# A nanobody against regulator of ribonuclease activity B

The target was regulator of ribonuclease activity B from Thorsellia, or possibly a single domain of it.

Target sequence: MASTYPALTEEQIEYYEQIKIETRDIIKNLLDDGSLPDALYLIEHHFASDDFEQLENLAVEAFKLDFEVTDAEELEDENGEVFFACDVVCEMNLVAEKIDEQVELMIKLAGKFNCEYDGWGTYFEDGSDEDDGVIFDDE

Starting nanobody: QVQLVESGGGLVQPGGRLRLSCAASGFRYYINVIQWYRQSPGTERELVAAIELYEGSTDYGDSVKGRFTISRDNAKTTVYLEMNSLKPEDTATYYCSAGRGTRFYWGRGTQVTVSS

Here is the predicted structure of the unmutated complex.
Amino acid sequence: MASTYPALTEEQIEYYEQIKIETRDIIKNLLDDGSLPDALYLIEHHFASDDFEQLENLAVEAFKLDFEVTDAEELEDENGEVFFACDVVCEMNLVAEKIDEQVELMIKLAGKFNCEYDGWGTYFEDGSDEDDGVIFDDE
Amino acid sequence: QVQLVESGGGLVQPGGRLRLSCAASGFRYYINVIQWYRQSPGTERELVAAIELYEGSTDYGDSVKGRFTISRDNAKTTVYLEMNSLKPEDTATYYCSAGRGTRFYWGRGTQVTVSS
Repeated sequence: MASTYPALTEEQIEYYEQIKIETRDIIKNLLDDGSLPDALYLIEHHFASDDFEQLENLAVEAFKLDFEVTDAEELEDENGEVFFACDVVCEMNLVAEKIDEQVELMIKLAGKFNCEYDGWGTYFEDGSDEDDGVIFDDE
Repeated sequence: QVQLVESGGGLVQPGGRLRLSCAASGFRYYINVIQWYRQSPGTERELVAAIELYEGSTDYGDSVKGRFTISRDNAKTTVYLEMNSLKPEDTATYYCSAGRGTRFYWGRGTQVTVSS
């Protein structure tokens, strides 16, 4: 699996290190805002490309790796230029080191298919939102 | 999915004021910038204002500086554009945009018309 991807370039290594810092900031902000530390989180990795075929090929590879993948969306940048985006998604505990492992894989995927990896995000999981659906199962 | 819904547009006389709202649903912790753009028929989209969500820094287009103010509520779920001293040239569709890096989401827009 890992041997099928290009080695990270110096720029990709710098980007990976930057995202590891951002990952800790995201987690800190979630917990500071009251999100539950032990919940399952929907982790969404964001990809973009100006080439729909490249993004579609990335999506197929991610699906084969057991991630959920959203339908590609058509978006515009600030200049009105069209590009395409999709999310590669999984559900997991909010553990920084495990997210780091996924981020490295996502950067490798972006490099293989010449797509952009725009980082990851998630949603609040707090007790006030559990009334009807923020946390589905206590198990 | 992040979804953005603009509201508060309408018809107003020159010199008037309006407050636009951008409500984000599906808020994600990777988003760090929310922006207002506008577009009149026959023109390109123009940046009006931007706010960085965590540090709170703001930026404005030259044509609106001093007249418009971007702000957010404490829960970071709604961003506002206070529009003062409105002019006919402010007539446009106003769009909310939110994102990080190259990935930005756009709302459907709200119309502002400044006319007597």

The site spanned a helical face of the target, from Tyr15 to Asp33, and neighbouring strands and loops that included His46, Phe83, Asp87 and the stretch from Glu116 to Phe124. Structures and changes in binding were all judged computationally, and none was measured.

Residues are numbered sequentially along each chain, not by an antibody scheme. Each mutant was made from, and compared with, the best design so far, called the parent sequence. The first parent was the starting nanobody, which could not be placed on the target with confidence.

## Arg100 to Thr

When introduced into the binder's CDR3, Arg100 to Thr was predicted to impair binding. The edit exchanged a long, positive side chain for a short, neutral one. Neither version had a reliable pose, although losing a positive charge may be costly against such an acidic target. The parent sequence was retained.

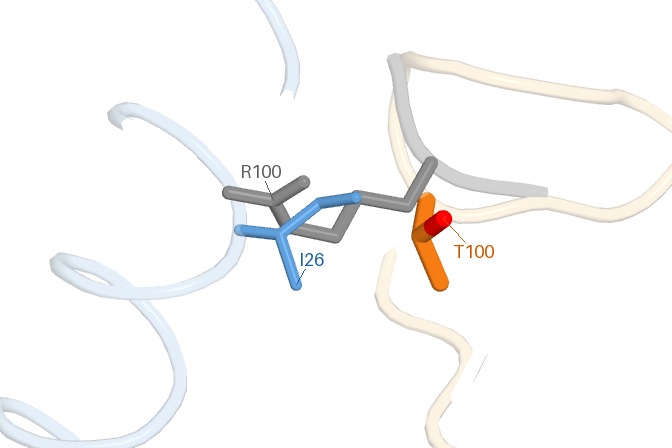
Arg100 to Thr near target Ile26, with the old binder laid onto the new pose; close-ups show the old side chain in gray, the new in orange and target residues in blue. Each close-up shows one of several predicted models, with close polar atoms joined by dashes; the text follows the consensus of the predictions, so the two can differ.

## Tyr30 to Lys

Tyr30 to Lys, in CDR1, weakened the predicted affinity and was dropped. The binding mode remained uncertain. Since this edit added a positive charge, overall charge was evidently not the whole story, and the lost aromatic ring may have mattered more.

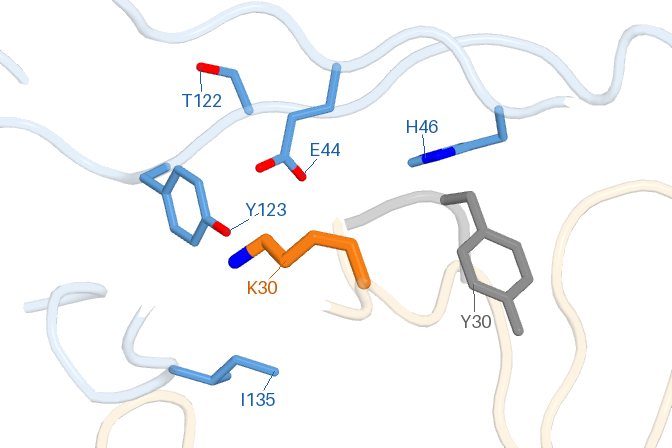
Tyr30 to Lys with target Glu44, His46, Thr122, Tyr123 and Ile135, the old binder laid onto the new pose.

## Arg103 to Lys

The Arg103 to Lys mutant, in CDR3, was expected to bind more weakly than the parent sequence and was set aside. No dependable contacts were available for either. Lysine keeps the charge but lacks arginine's flat guanidinium group, which can stack on rings and donate hydrogen bonds in several directions.

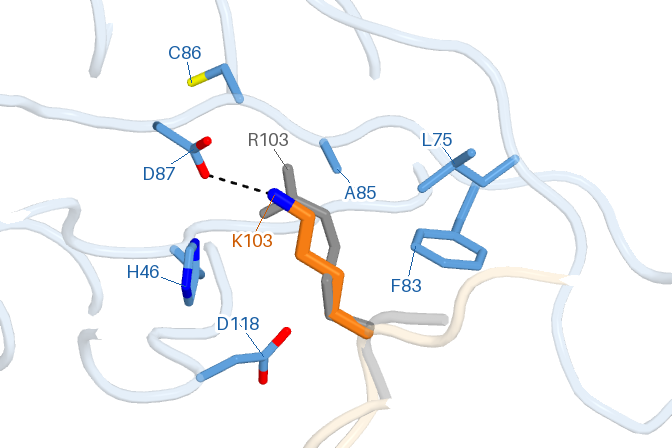
Arg103 to Lys with target His46, Phe83, Ala85, Cys86, Asp87 and Asp118.

## Arg100 to Leu

The binder with Arg100 to Leu was a weaker predicted hit than the parent sequence, which stayed in place. The pose was still unresolved, but the result suggested that hydrophobic bulk could not stand in for arginine in this part of CDR3.

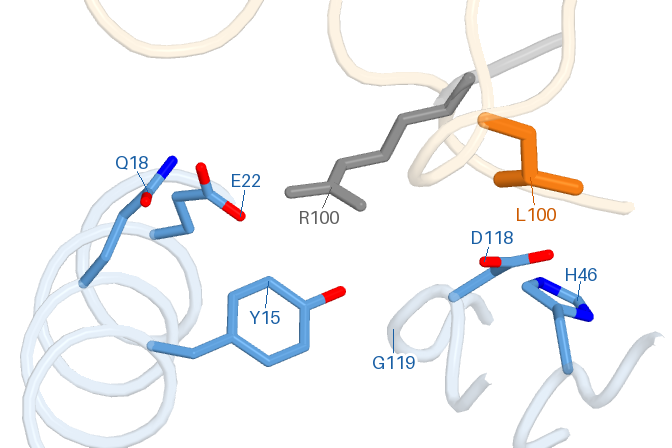
Arg100 to Leu with target Tyr15, Gln18, Glu22, His46, Asp118 and Gly119.

## Thr102 to Ile and Arg103 to Tyr

After Thr102 to Ile and Arg103 to Tyr, modelled binding moved downward, and neither edit was kept. Together they made CDR3 more hydrophobic and less positive. With no trustworthy pose and both edits made at once, the loss could not be assigned to either.

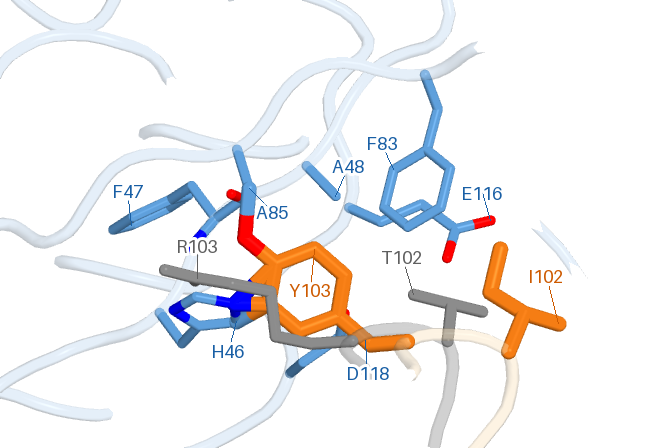
Thr102 to Ile and Arg103 to Tyr with target His46, Phe47, Ala48, Phe83, Ala85, Glu116 and Asp118.

## Val33 to Ala and Thr102 to Ser

Introduced together, Val33 to Ala in CDR1 and Thr102 to Ser in CDR3 impaired predicted binding, and both were discarded. Each trimmed a β-branched side chain, which might have loosened the loops, but the binder's placement was too uncertain to support an explanation.

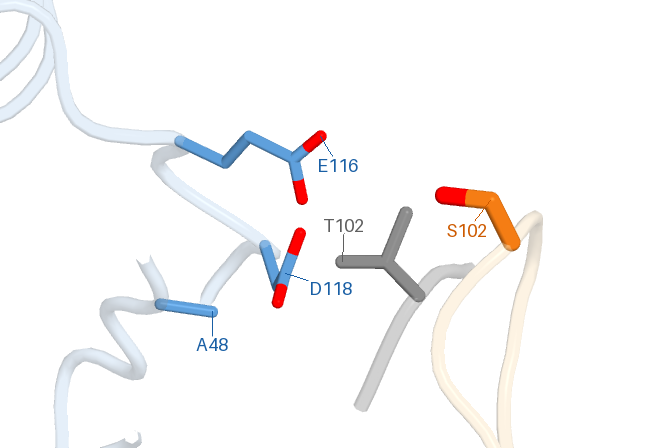
Thr102 to Ser with target Ala48, Glu116 and Asp118.

## Arg100 to Pro

Arg100 to Pro lowered the computed affinity and was not carried forward. Proline restricts the backbone of CDR3, and again no firm pose emerged. Because threonine and leucine had also fared worse, the absence of arginine was a simpler explanation than stiffness.

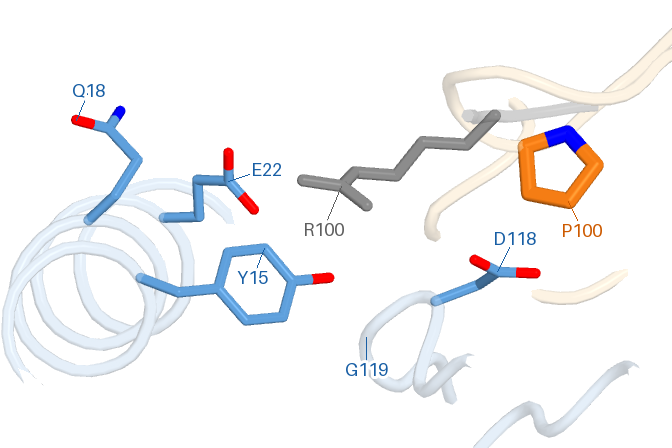
Arg100 to Pro with target Tyr15, Gln18, Glu22, Asp118 and Gly119.

## Tyr29 to Leu

The Tyr29 to Leu mutant, in CDR1, was predicted to bind less well than the parent sequence and was abandoned. Leucine preserved hydrophobic character but gave up the ring and its hydroxyl. Without a settled pose, it was unclear which mattered.

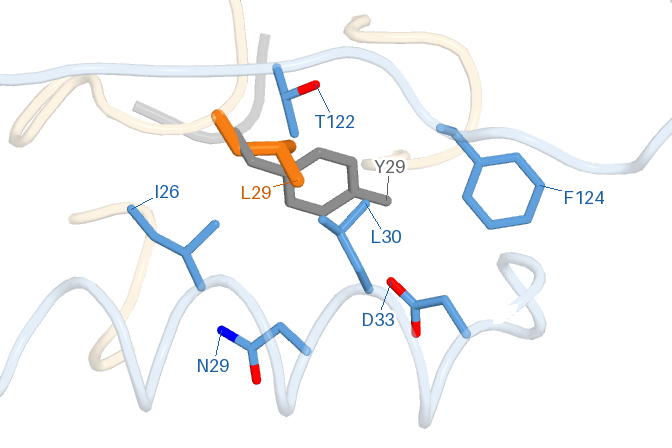
Tyr29 to Leu with target Ile26, Asn29, Leu30, Asp33, Thr122 and Phe124, the old binder laid onto the new pose.

## Arg100 to Asn

With Arg100 to Asn, the binder was computed to be a weaker hit, so the parent sequence stood. Its orientation remained undefined. Asparagine can form hydrogen bonds, but like the earlier substitutes at this CDR3 position it lacks arginine's reach and charge.

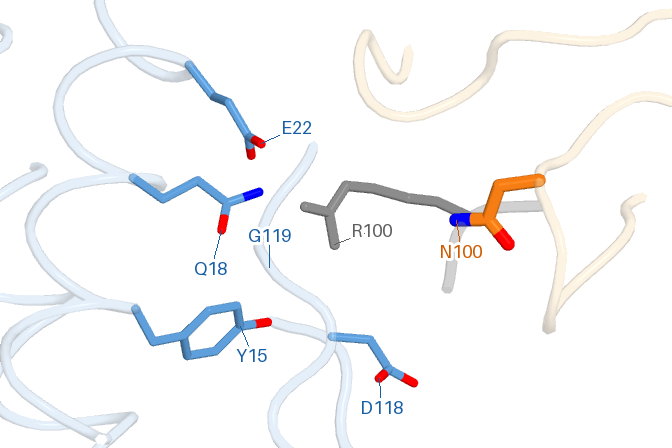
Arg100 to Asn with target Tyr15, Gln18, Glu22, Asp118 and Gly119.

## Thr102 to Arg and Phe104 to Tyr

After Thr102 to Arg and Phe104 to Tyr, both in CDR3, predicted binding moved sharply upward, and this mutant became the parent sequence. A credible pose appeared for the first time.

The binder's Arg102 formed salt bridges with target Asp50 and Glu116, hydrogen-bonded to the backbone of Asp118, and lay against Ala48 and Phe83. Arginine suits such a surface, since its aliphatic stem can cover nonpolar groups while its tip reaches carboxylates. Tyr104 made no persistent contact. The contacts therefore pointed toward Arg102, but the edits were never tested separately.

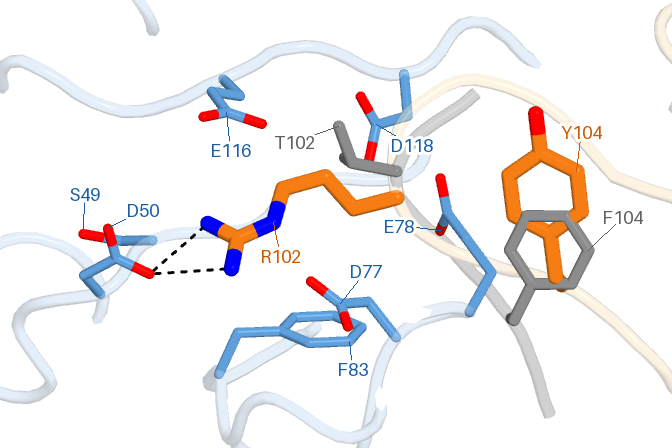
Thr102 to Arg and Phe104 to Tyr with target Ser49, Asp50, Asp77, Glu78, Phe83, Glu116 and Asp118.

## Arg100 to Glu and Arg103 to Thr

When introduced into CDR3, Arg100 to Glu and Arg103 to Thr severely impaired predicted binding, and both were rejected.

In the parent sequence, Arg100 had formed a salt bridge with target Glu22, hydrogen-bonded to Tyr15 and rested against Asp118. Arg103 had paired with target Asp87 while packing against and hydrogen-bonding to His46. The mutant lost its defined pose altogether. Glutamate would presumably be repelled by the nearby acids, and threonine is short and uncharged. Their shares of the loss were unknown, but these contacts offered a likely reason why the earlier replacements of either arginine had fared poorly.

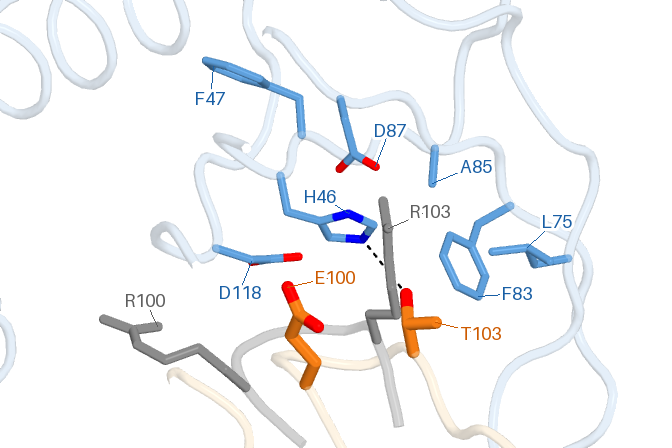
Arg100 to Glu and Arg103 to Thr with target His46, Phe47, Leu75, Phe83, Ala85, Asp87 and Asp118.

## Asn32 to Arg

Asn32 to Arg, in CDR1, improved the predicted affinity and was adopted into the parent sequence. Asparagine had touched and hydrogen-bonded to Glu22 on the target helix. Arginine kept the packing and formed salt bridges with both Glu22 and Asp25, while the binder's Tyr54 came to rest on Asp25. These acids lie about a helical turn apart, and a long cationic side chain probably gained by spanning them.

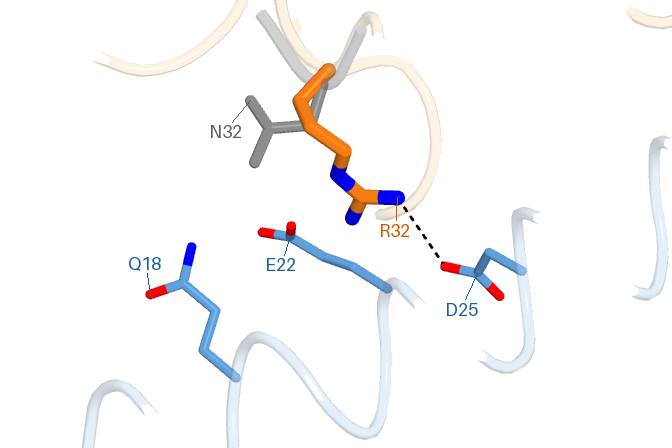
Asn32 to Arg with target Gln18, Glu22 and Asp25.

## Arg32 to His

The Arg32 to His mutant was expected to bind more weakly than the parent sequence, so arginine stayed. Histidine still lay against target Glu22, but the salt bridges to Glu22 and Asp25 were gone. Like asparagine, it is shorter than arginine and largely uncharged at neutral pH, supporting the inference that this position benefited from charge and reach.

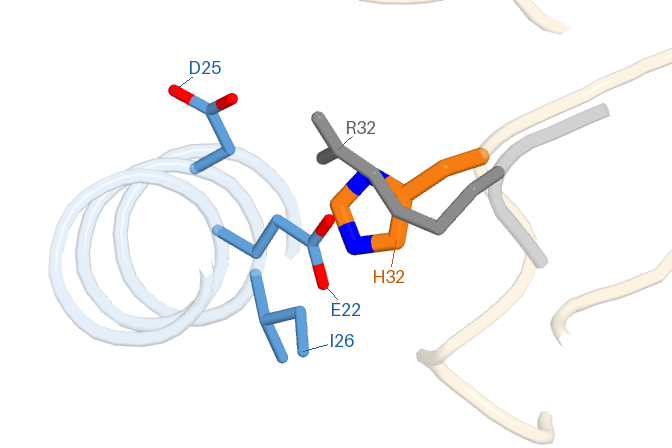
Arg32 to His with target Glu22, Asp25 and Ile26.

## Arg28 to Phe and Glu52 to Asp

The binder with Arg28 to Phe in CDR1 and Glu52 to Asp in CDR2 was predicted to be comparable to the parent sequence, and the edits were not kept.

Arg28 had formed a salt bridge with target Asp33. Phenylalanine instead packed against target Asn29, Leu30, Asp33 and Phe124, and its backbone hydrogen-bonded to that of Thr122. Position 52 had no lasting contact in either form. The pose also shifted: the binder's Gly26 gained a backbone hydrogen bond with target Phe124, and its Tyr30 settled on Glu22 and Ile26, but its Tyr29 left target Asn29, Leu30 and Asp33. The gains and losses may have roughly cancelled.

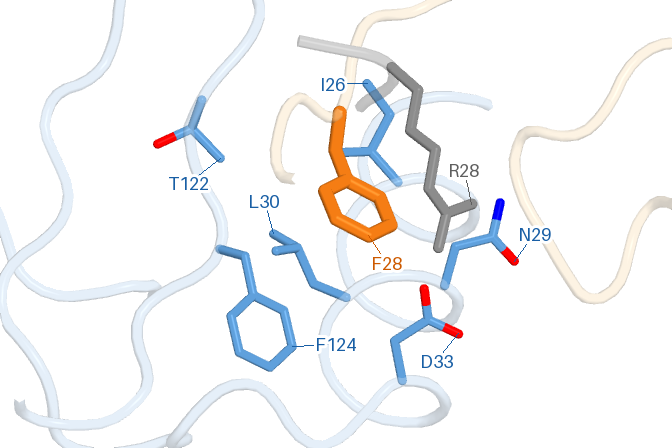
Arg28 to Phe with target Ile26, Asn29, Leu30, Asp33, Thr122 and Phe124.

## Ile31 to Phe

After Ile31 to Phe, in CDR1, modelled binding moved upward, and the edit was carried forward. Neither side chain made steady contact with the target, so direct contacts did not explain the gain.

The pose shifted, however. The binder's Arg28 gained a hydrogen bond to target Asn29, packing against Leu30, and a backbone-to-backbone hydrogen bond with Thr122. The binder's Tyr29 again gave up target Asn29, Leu30 and Asp33. The larger ring may have acted indirectly by reshaping CDR1.

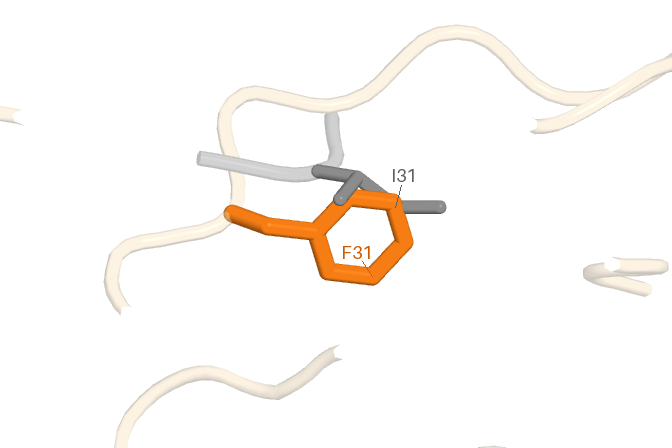
Ile31 to Phe, with no target residue near enough to be drawn.

## The final design

The best design carried Ile31 to Phe, Asn32 to Arg, Thr102 to Arg and Phe104 to Tyr. It was predicted to bind far better than the starting nanobody, and its interface was modelled with moderate confidence.

Final sequence: QVQLVESGGGLVQPGGRLRLSCAASGFRYYFRVIQWYRQSPGTERELVAAIELYEGSTDYGDSVKGRFTISRDNAKTTVYLEMNSLKPEDTATYYCSAGRGRRYYWGRGTQVTVSS

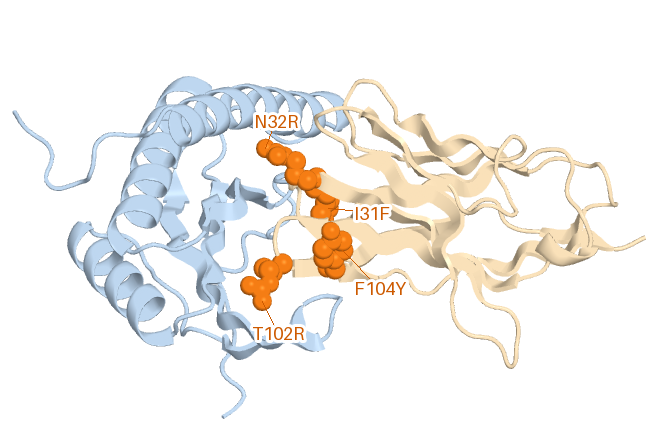
The final complex, with the target in pale blue, the binder in pale orange and side chains that differ from the start as orange spheres.

## What the target asked of a binder

Above all, the predictions favored arginines placed against the target's acidic groups. In the final CDR3, Arg100 paired with target Glu22, Arg102 with Asp50 and Asp77, and Arg103 with Asp87. Their other contacts probably helped too: Arg100 hydrogen-bonded to target Tyr15, Arg102 lay on Phe83, and Arg103 packed against His46 and Phe83 and bonded to the backbone of Phe47 and Cys86. In CDR1, Arg32 engaged target Glu22 and Gln18, and Arg28 reached Asp33, although a mutant with phenylalanine at 28 performed comparably.

Aromatic residues supplied much of the remaining packing. The binder's Phe27, never varied, covered target Glu44, His46 and Gly121 to Tyr123. Its Tyr29 lay on His46, Trp120 and Gly121, and its Tyr30 on Glu22, Asp25 and Ile26. At the margins, the binder's Tyr54 met Gln18 and its Tyr104 met Glu78. Phenylalanine was preferred to isoleucine at 31, apparently for an indirect reason.

The predictions disfavored neutral replacements for Arg100, lysine at 103, asparagine or histidine at 32, leucine at 29 and lysine at 30. They strongly disfavored combining glutamate at 100 with threonine at 103. Positive charge alone did not suffice: the models favored arginine within reach of the target's carboxylates, with aromatic packing preserved alongside it.